# Substitutions in an antibody Fv against a TlpA family reductase

A tryptophan sits just ahead of the paired cysteines of the target, a TlpA family protein disulfide reductase from Nevskiaceae. The binder is an antibody Fv modelled against the surface around that residue. All structures and binding effects here are computed estimates that only experiments could confirm.

Target sequence: MPKLLSAALLALACALPAQAATIGDMAPEAAGVVLSGPEGIKLSQLKGRVVIVDFWASWCGPCIQAMPELDAMRADLHKKGYGDKFEVLGVSIDRNVEDARRFAKARPVTYPLVVDQLGFAPRFYEVWRLPATYLVAQDGRISMVYHGYGAGFTEDLKQRVIALMNKK

Starting Fv: VH: EVQLVESGGGLVQPGGSLRLSCAASGYTFSRYYMNWVRQAPGKGLEWVGWIDAGSGSTTYAADFKRRFTFSLDTSKSTAYLQMNSLRAEDTAVYYCAKAGTDEKSGAFAFDVWGQGTLVTVSS VL: DIQMTQSPSSLSASVGDRVTITCSASQDIDEFLNWYQQKPGKAPKVLIYFADKLLSGVPSRFSGSGSGTDFTLTISSLQPEDFATYYCQQNVKFPFTFGQGTKVEIK

Predicted complex (target, then binder):
């Protein structure tokens, strides 16, 4: 006989964390159905690295421009020997996993992609539009937040990633 | 409940200037892109550009970026279109239109439009 | 720039008719295609986004299809309030561009 205690605890837990993710806060967990990358990958497993958490969706036109730029920046930093110090985690907010899978197949990137079909990460991060990009330091704290996509985004983000990697 | 109201249209001479306003209400202004779209009499729709109401970042269609400037007054939830060096071919109804942000509001389609304001450029 | 070409430029139809409007993009735009309806003297109104997704409150007689470069708007049974001009729009690459419009008139 399944207990409803788990449902009550989930409702209570959802009521407790009401804080938006801002600079200096511990980044909320980011996880989901893995479309590409290591099985079971999630943000907490990447602690110790600088991580870009990038929220996207299959219906996000600006993400078509932003994601290849993130991928190129990652490839450049990995080529320069930063591969074990830096990662990008793409988190889809698609409600239908197959929509996200179709997008990712048509427009592949080399960094890990997951789908948060239940909407936990975007709620705790308070994502209100896409793309939404969170720079997470090695200790798991948010160092910078980008809402939307604009000129100079990749250059600013790259400099911040490099600055974080040069710290301990 | 979301409303956009354009104003500031009128008659202006070639070479003149005009500032259009788009007053927004019923939503968090700083969270959305505001688009400007024009329609010449009897013609189709032409995208002028957009402004990110949060960051102020702008993108213009190439034909407009030297003569038109977007700006904001966030305290009044208002977007502006400054038009300079106006030409007869700029005669049009000018609309502001809010882009959506999710599947409920049509993703990035223009989900709410103002009624438009007419700009006539004539000697 | 991505050019959007609609066909036909105008059509005449009767209430109850099935109406089909096509839109072709000069480059691959995936499913990033929207359809707007505009009645005389009024602002446009979005009907369909992402090629085939209907906005809330839009009648189910409207449907969209297509991917890549070729797209279709269908009105399964034309109603009196559907006589309007219809525009397609791509919103994936700057500048965002509209088709030239298709005027649907009463026969």
């Amino acid at each position: 006989m399944p207990k409803l205690l788990s449902a009550a605890l989930l409702a209570l837990a959802c009521a407790l964390p009401a804080q938006a993710a801002t600079i200096g806060d511990m980044a909320p967990e980011a996880a989901g159905v893995v479309l590409s990358g290591p099985e079971g990958i999630k943000l907490s497993q990447l602690k110790g690295r600088v991580v870009i958490v990038d929220f996207w969706a299959s219906w996000c036109g600006p993400c078509i421009q932003a994601m290849p730029e993130l991928d190129a920046m990652r490839a450049d930093l990995h080529k320069k020997g930063y591969g074990d110090k830096f990662e990008v985690l793409g988190v889809s907010i698609d409600r239908n996993v197959e929509d996200a899978r179709r997008f990712a197949k048509a427009r592949p990137v080399t960094y890990p992609l997951v789908v948060d079909q239940l909407g936990f990460a975007p709620r705790f991060y308070e994502v209100w539009r896409l793309p939404a990009t969170y720079l997470v330091a090695q200790d798991g704290r948010i160092s910078m937040v980008y809402h939307g996509y604009g000129a100079g985004f990749t250059e600013d983000l790259k400099q911040r990633v490099i600055a974080l990697m040069n710290k301990k | 409940e979301v409303q956009l109201v354009e104003s500031g249209g009128g008659l202006v001479q070639p070479g003149g200037s005009l500032r259009l306003s788009c007053a927004a209400s019923g939503y968090t202004f700083s969270r959305y892109y505001m688009n400007w779209v024009r329609q010449a009499p009897g013609k189709g729709l032409e995208w002028v550009g957009w402004i990110d109401a949060g960051s102020g970042s702008t993108t213009y269609a190439a034909d407009f970026k030297r003569r038109f400037t977007f700006s904001l007054d966030t305290s009044k939830s208002t977007a502006y279109l400054q038009m300079n060096s106006l030409r007869a071919e700029d005669t049009a109804v000018y609309y502001c239109a809010k882009a959506g942000t999710d599947e409920k509001s049509g993703a990035f389609a223009f989900d709410v439009w103002g009624q438009g304001t007419l700009v006539t450029v004539s000697s | 720039d991505i050019q959007m070409t609609q066909s036909p430029s105008s059509l005449s139809a009767s209430v109850g008719d099935r109406v089909t409007i096509t839109c072709s993009a000069s480059q691959d735009i995936d499913e990033f295609l929207n359809w707007y309806q505009q009645k005389p003297g009024k602002a446009p109104k979005v009907l369909i986004y992402f090629a085939d997704k209907l906005l809330s409150g839009v009648p189910s007689r409207f449907s969209g299809s297509g991917s890549g470069t070729d797209f279709t708007l269908t009105i399964s049974s034309l109603q009196p309030e559907d006589f309007a001009t219809y525009y397609c729009q791509q919103n994936v690459k700057f500048p965002f561009t509209f088709g030239q419009g298709t005027k649907v008139e009463i026969k």

HC and LC mark the binder's heavy and light chains, each numbered sequentially. Every variant is built on and compared with the incumbent, the best design so far.

## 1. HC G54L

With the starting design as the baseline, HC G54L raises predicted affinity. The glycine in CDR-H2 has no steady target contact, whereas leucine packs against target Trp128, Arg129 and His147. This added nonpolar contact probably outweighs HC Phe108 losing touch with target Leu130. The variant becomes the incumbent.

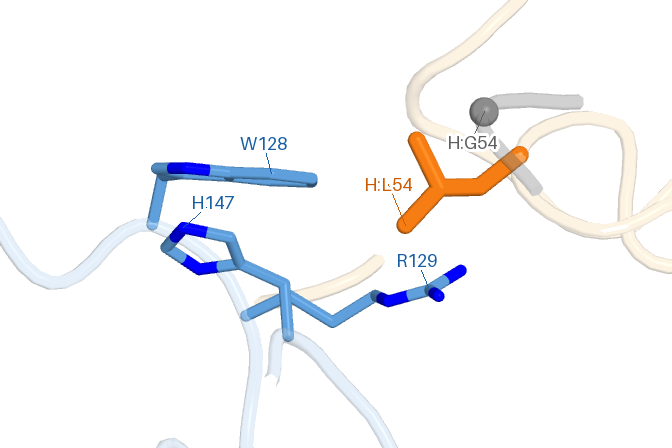
HC G54L beside target Trp128, Arg129 and His147, with the old side chain gray, the new one orange and target residues blue. In every panel, a dashed line is a polar contact in that particular model; the discussion ignores those that don't recur across predictions.

## 2. HC D52I + LC F32L

All told, this variant is predicted to bind far more weakly. In the incumbent, HC Asp52 forms a salt bridge with target Arg129, while LC Phe32 covers target Trp59, Cys60, Gly61 and Ile64. The variant cannot be placed reliably on the target, so its contacts are unknown. Losing the charge, the ring or both could be responsible.

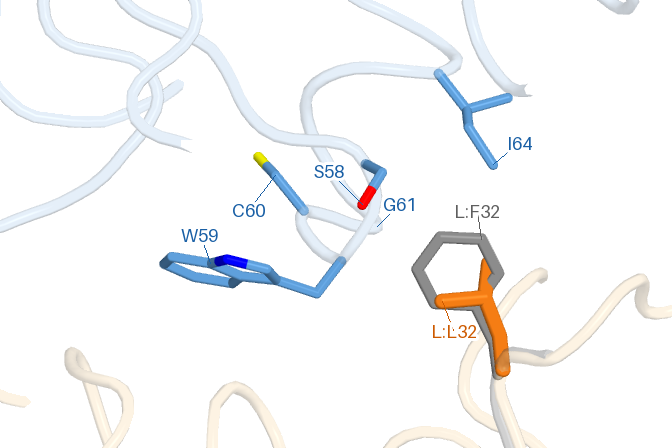
LC F32L, overlaid on the earlier design's pose, near target Trp59, Cys60, Gly61 and Ile64.

## 3. HC Y33W + LC E31Q

When these substitutions enter the incumbent, modelled binding is essentially unchanged. The larger HC Trp33 still lies against target Arg129 and also reaches Gly148, while neutral LC Gln31 gives up the glutamate's salt bridge to target Arg102. The effects may cancel, or both may be small. Neither substitution is kept.

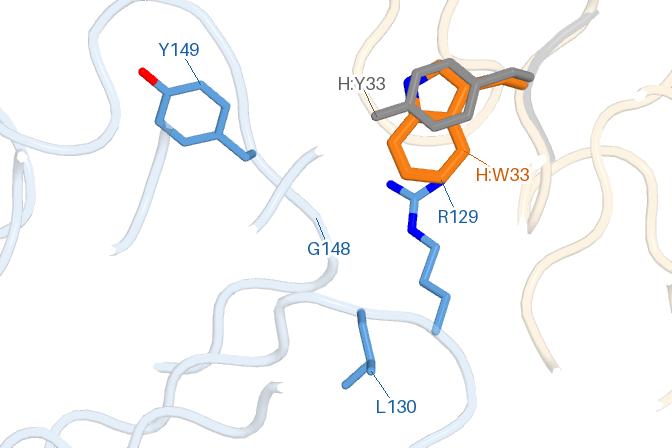
HC Y33W near target Arg129, Gly148 and Tyr149.

## 4. LC D30F

Taken on its own, LC D30F appears to disfavor predicted binding. This CDR-L1 position trades a salt bridge with target Arg107 for packing against Ile64 and Arg107. The rigid ring may be a poor substitute here, even with new contacts from HC Tyr33 and LC Phe94. The incumbent stays.

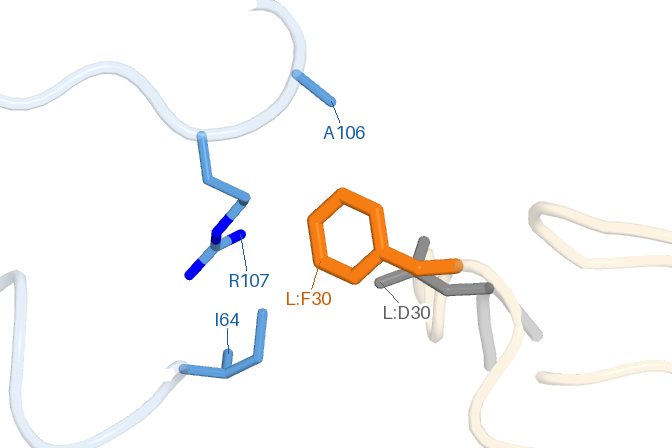
LC D30F near target Ile64, Ala106 and Arg107.

## 5. LC F50Q

Relative to the incumbent, LC F50Q lowers computed affinity. The CDR-L2 phenylalanine rests on target Ser58 and Trp59, but glutamine retains only Trp59, which also loses its contact with HC Ala107. A flexible polar side chain probably covers the tryptophan less well than a ring.

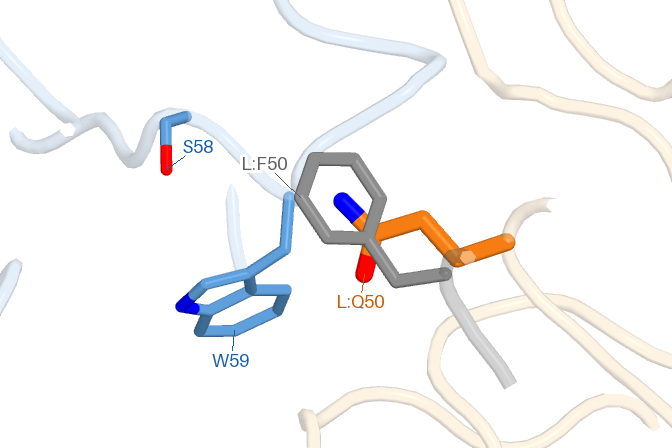
LC F50Q beside target Ser58 and Trp59.

## 6. HC R31L

Overall, the HC R31L variant is expected to bind more weakly. In CDR-H1, arginine's packing on target Trp128 gives way to a backbone hydrogen bond with target Arg129. HC Tyr33 gains hydrogen bonds, but HC Thr101 loses its packing on Arg129. Arginine's long, flat-ended side chain may suit the tryptophan better than leucine does.

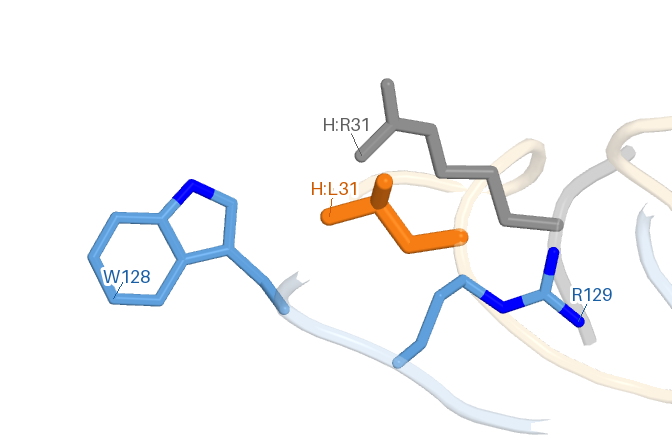
HC R31L near target Trp128 and Arg129.

## 7. HC D102E + LC F50G

With this pair introduced, predicted binding is weakened. HC position 102 only grazes target Trp59 with either acid, while glycine at LC position 50 forfeits the packing on target Ser58 and Trp59. The missing ring is the likelier cause, in line with variant 5.

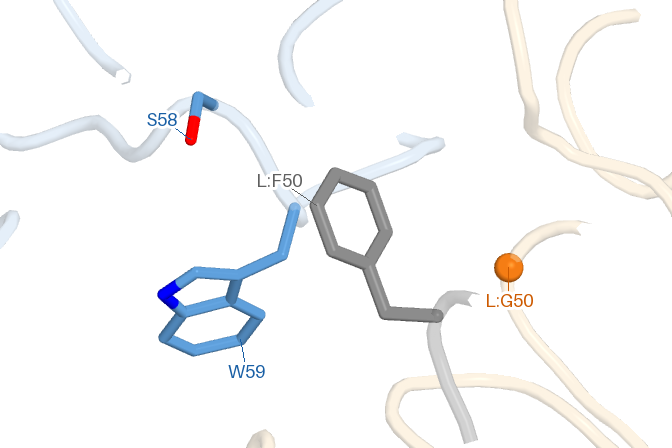
LC F50G beside target Ser58 and Trp59.

## 8. HC G100S + HC F108Y

Taken together, these CDR-H3 substitutions appear to favor computed binding. HC Tyr108 preserves phenylalanine's packing on target Trp59, Cys60 and Pro62 and adds a hydrogen bond to the Leu130 backbone. HC Tyr33 also gains one to the backbone of target Tyr149. HC position 100 makes no stable contact before or after, although serine could shape the loop, so the credit cannot be divided. Both are carried forward.

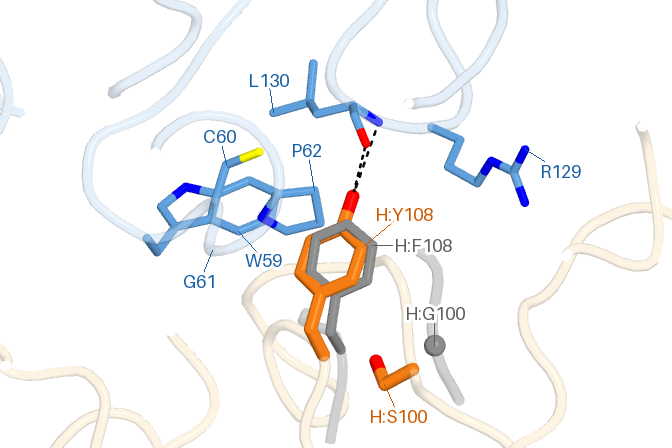
HC G100S + HC F108Y with target Trp59, Cys60, Pro62 and Leu130.

## 9. HC Y33L + LC F50R

Against the incumbent, this pair lowers predicted affinity. HC Leu33 still touches target Arg129 but lacks tyrosine's hydrogen bond to the target Tyr149 backbone. LC Arg50 contacts target Trp59, as phenylalanine did. Either lost ring could matter, and contacts gained elsewhere do not compensate.

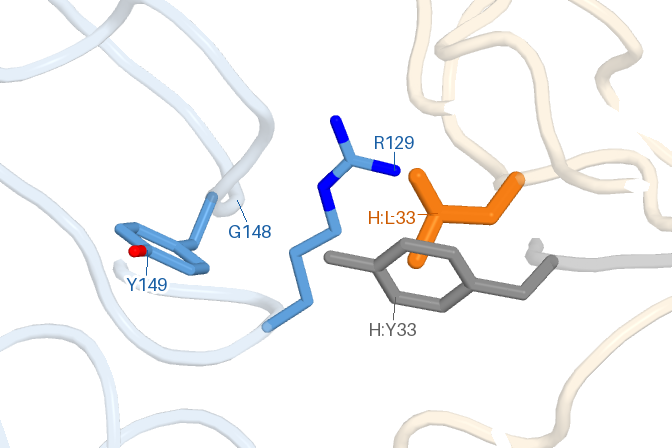
HC Y33L near target Arg129, Gly148 and Tyr149.

## 10. LC D30L + LC F96Y

On balance, this variant is modelled to bind more strongly. LC Leu30 exchanges the salt bridge with target Arg107 for packing on Phe103 and Arg107, and LC Asp28 gains a backbone hydrogen bond to that arginine. LC Tyr96 brushes target Pro62, where phenylalanine had no steady contact. Hydrogen bonds to target Trp59 and Gln65 are lost. Leucine may fit this patch better than the ring in variant 4, though its effect is not isolated. Both substitutions join the incumbent.

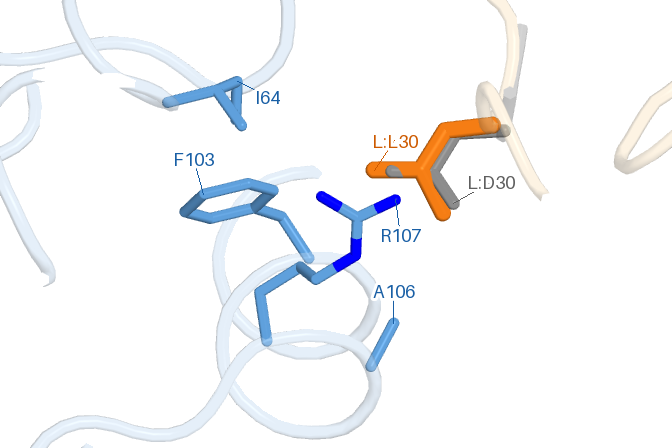
LC D30L among target Ile64, Phe103, Ala106 and Arg107.

## 11. LC K93D

When LC K93D enters the incumbent, predicted binding improves. Lysine and aspartate both merely skim target Gln65 from CDR-L3, so direct contacts do not explain the gain. Elsewhere, HC Glu103 recovers its hydrogen bond to target Trp59, LC Leu30 shifts from target Phe103 to Ala106, and LC Phe32 picks up Phe103. The aspartate is kept.

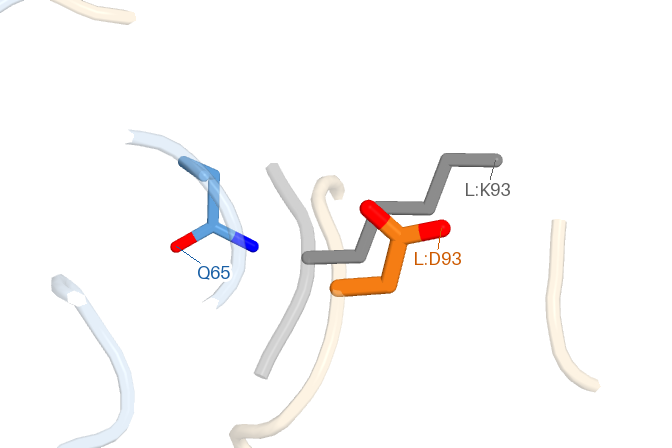
LC K93D beside target Gln65.

## 12. HC Y108K

By itself, HC Y108K appears to strongly disfavor modelled binding. Lysine keeps only the contact with target Pro62, losing Trp59, Cys60 and the hydrogen bond to Leu130. HC Glu103 also loses its hydrogen bond to target Trp59. A slender, charged side chain probably suits this largely nonpolar surface poorly.

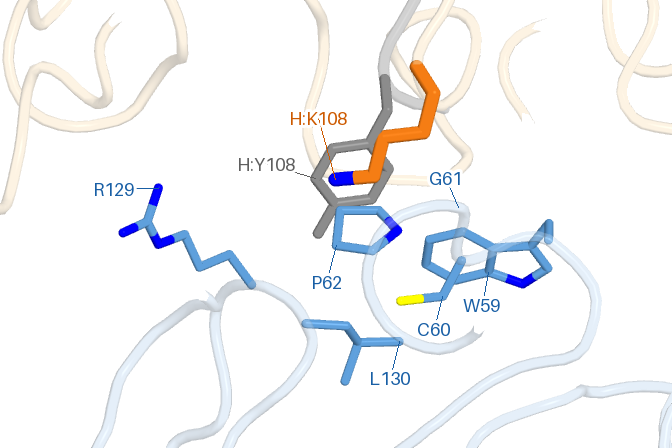
HC Y108K with target Trp59, Cys60, Pro62 and Leu130.

## 13. HC T101P + LC D93L

Compared with the incumbent, this pair sharply lowers computed affinity. HC Pro101 packs on target Arg129 as threonine did, and LC Leu93 adds only a glancing contact with target Ile64 to the one with Gln65. The contacts leave the drop unexplained. Proline may constrain CDR-H3, and removing the aspartate may undo its earlier benefit.

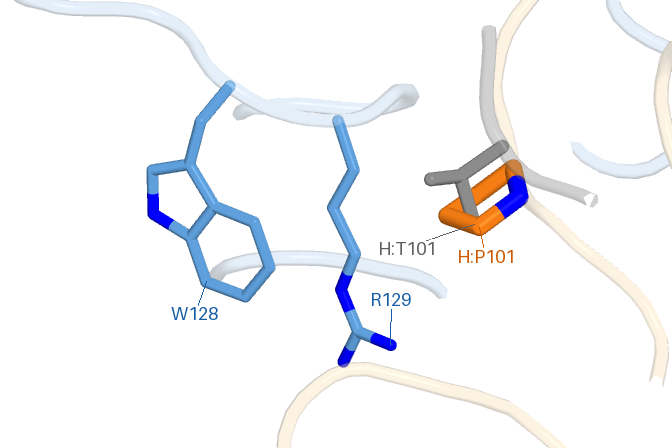
HC T101P near target Trp128 and Arg129.

## 14. HC L54A + LC F94Y

All told, this variant is predicted to bind more weakly. HC Ala54 scarcely reaches target Trp128 and Arg129 and loses His147, while LC position 94 rests on target Gln65 with either ring. Shortening the leucine is the probable cause, mirroring variant 1.

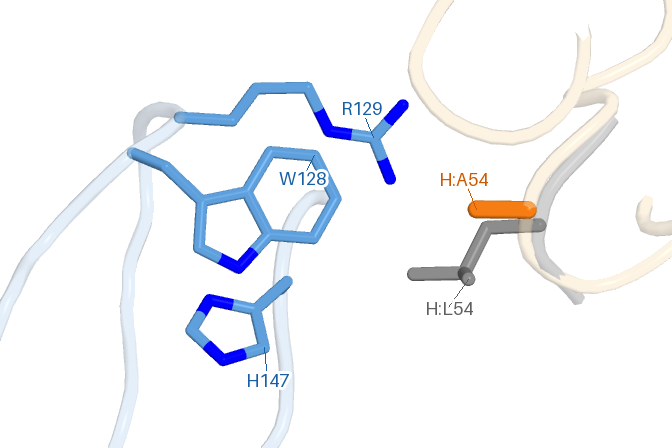
HC L54A beside target Trp128, Arg129 and His147.

## 15. HC Y108Q

With HC Y108Q in place, expected binding is weakened. Glutamine retains the hydrogen bond to the target Leu130 backbone and the contact with Pro62, but leaves Trp59 and Cys60. This suggests that the hydrogen bond cannot make up for the aromatic ring.

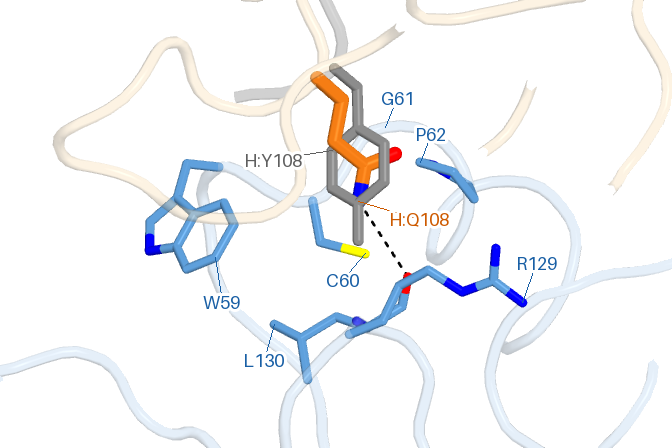
HC Y108Q with target Trp59, Cys60, Pro62 and Leu130.

## 16. HC S57F + HC Y108D

Together, these substitutions appear to heavily disfavor predicted binding. HC Phe57 packs on target Gly150, which serine only brushed. HC Asp108 touches target Pro62 and hydrogen bonds to the Gly61 backbone, but loses Trp59, Cys60 and Leu130. Variants 12 and 15 point to the missing tyrosine, although HC Phe57 may contribute.

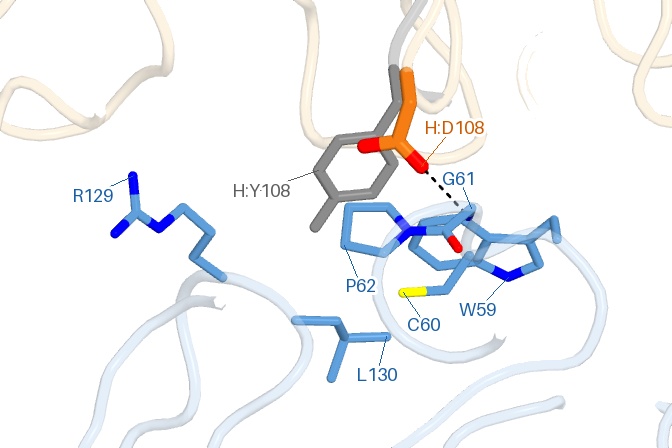
HC Y108D with target Trp59, Cys60, Gly61, Pro62 and Leu130.

## 17. HC T101Q

With the incumbent as the baseline, HC T101Q leaves computed affinity about the same. Glutamine keeps threonine's packing on target Arg129 and adds a hydrogen bond, while HC Arg31 loses its backbone hydrogen bond to that residue. The exchange may simply balance, and threonine stays.

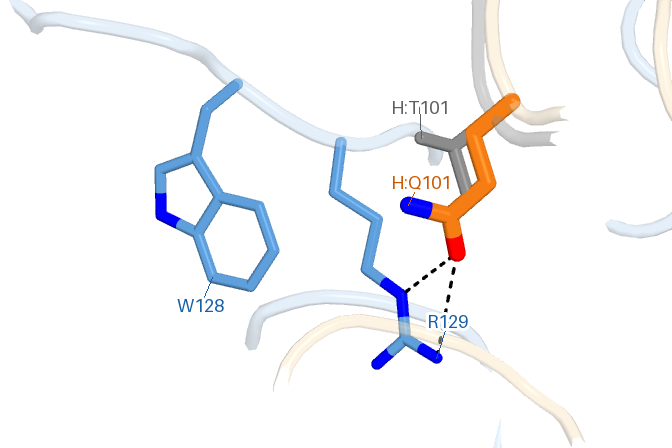
HC T101Q near target Trp128 and Arg129.

## The final design

The overall best is variant 11, carrying HC G54L + G100S + F108Y and LC D30L + K93D + F96Y. It is predicted to bind far more strongly than the starting design, with a confidently modelled interface.

Final Fv: VH: EVQLVESGGGLVQPGGSLRLSCAASGYTFSRYYMNWVRQAPGKGLEWVGWIDALSGSTTYAADFKRRFTFSLDTSKSTAYLQMNSLRAEDTAVYYCAKASTDEKSGAYAFDVWGQGTLVTVSS VL: DIQMTQSPSSLSASVGDRVTITCSASQDILEFLNWYQQKPGKAPKVLIYFADKLLSGVPSRFSGSGSGTDFTLTISSLQPEDFATYYCQQNVDFPYTFGQGTKVEIK

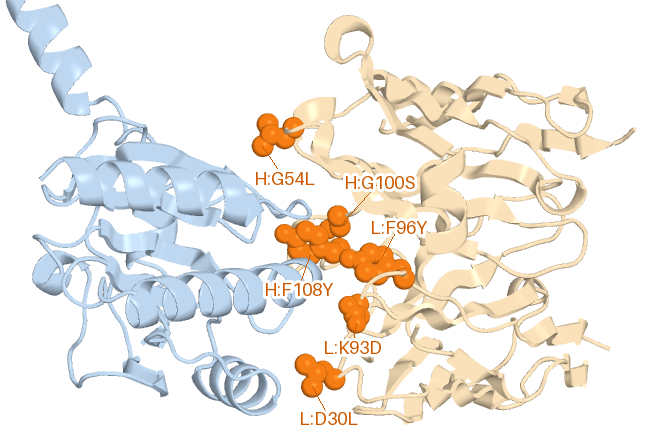
The whole final complex, with the target pale blue, the binder pale orange and side chains that differ from the start as orange spheres.

## What this target wants from a binder

The predictions favor aromatic rings around target Trp59 and its neighbors, supplied by HC Tyr108, LC Phe50 and LC Phe32. Tyrosine at HC position 108 also hydrogen bonds to the target Leu130 backbone.

Around target Trp128 and Arg129, they favor leucine at HC position 54, arginine at 31, an aromatic residue at 33, and threonine or glutamine at 101. HC Asp52 complements the arginine's charge, though it and LC Phe32 are only tested together. Near target Arg107, LC Leu30 is favored in combination with LC Tyr96, and aspartate is preferred to lysine at LC position 93.

The models argue against lysine, glutamine or aspartate at HC position 108, removing the ring at LC position 50, shrinking HC Leu54, phenylalanine at LC position 30, and combining HC Pro101 with LC Leu93.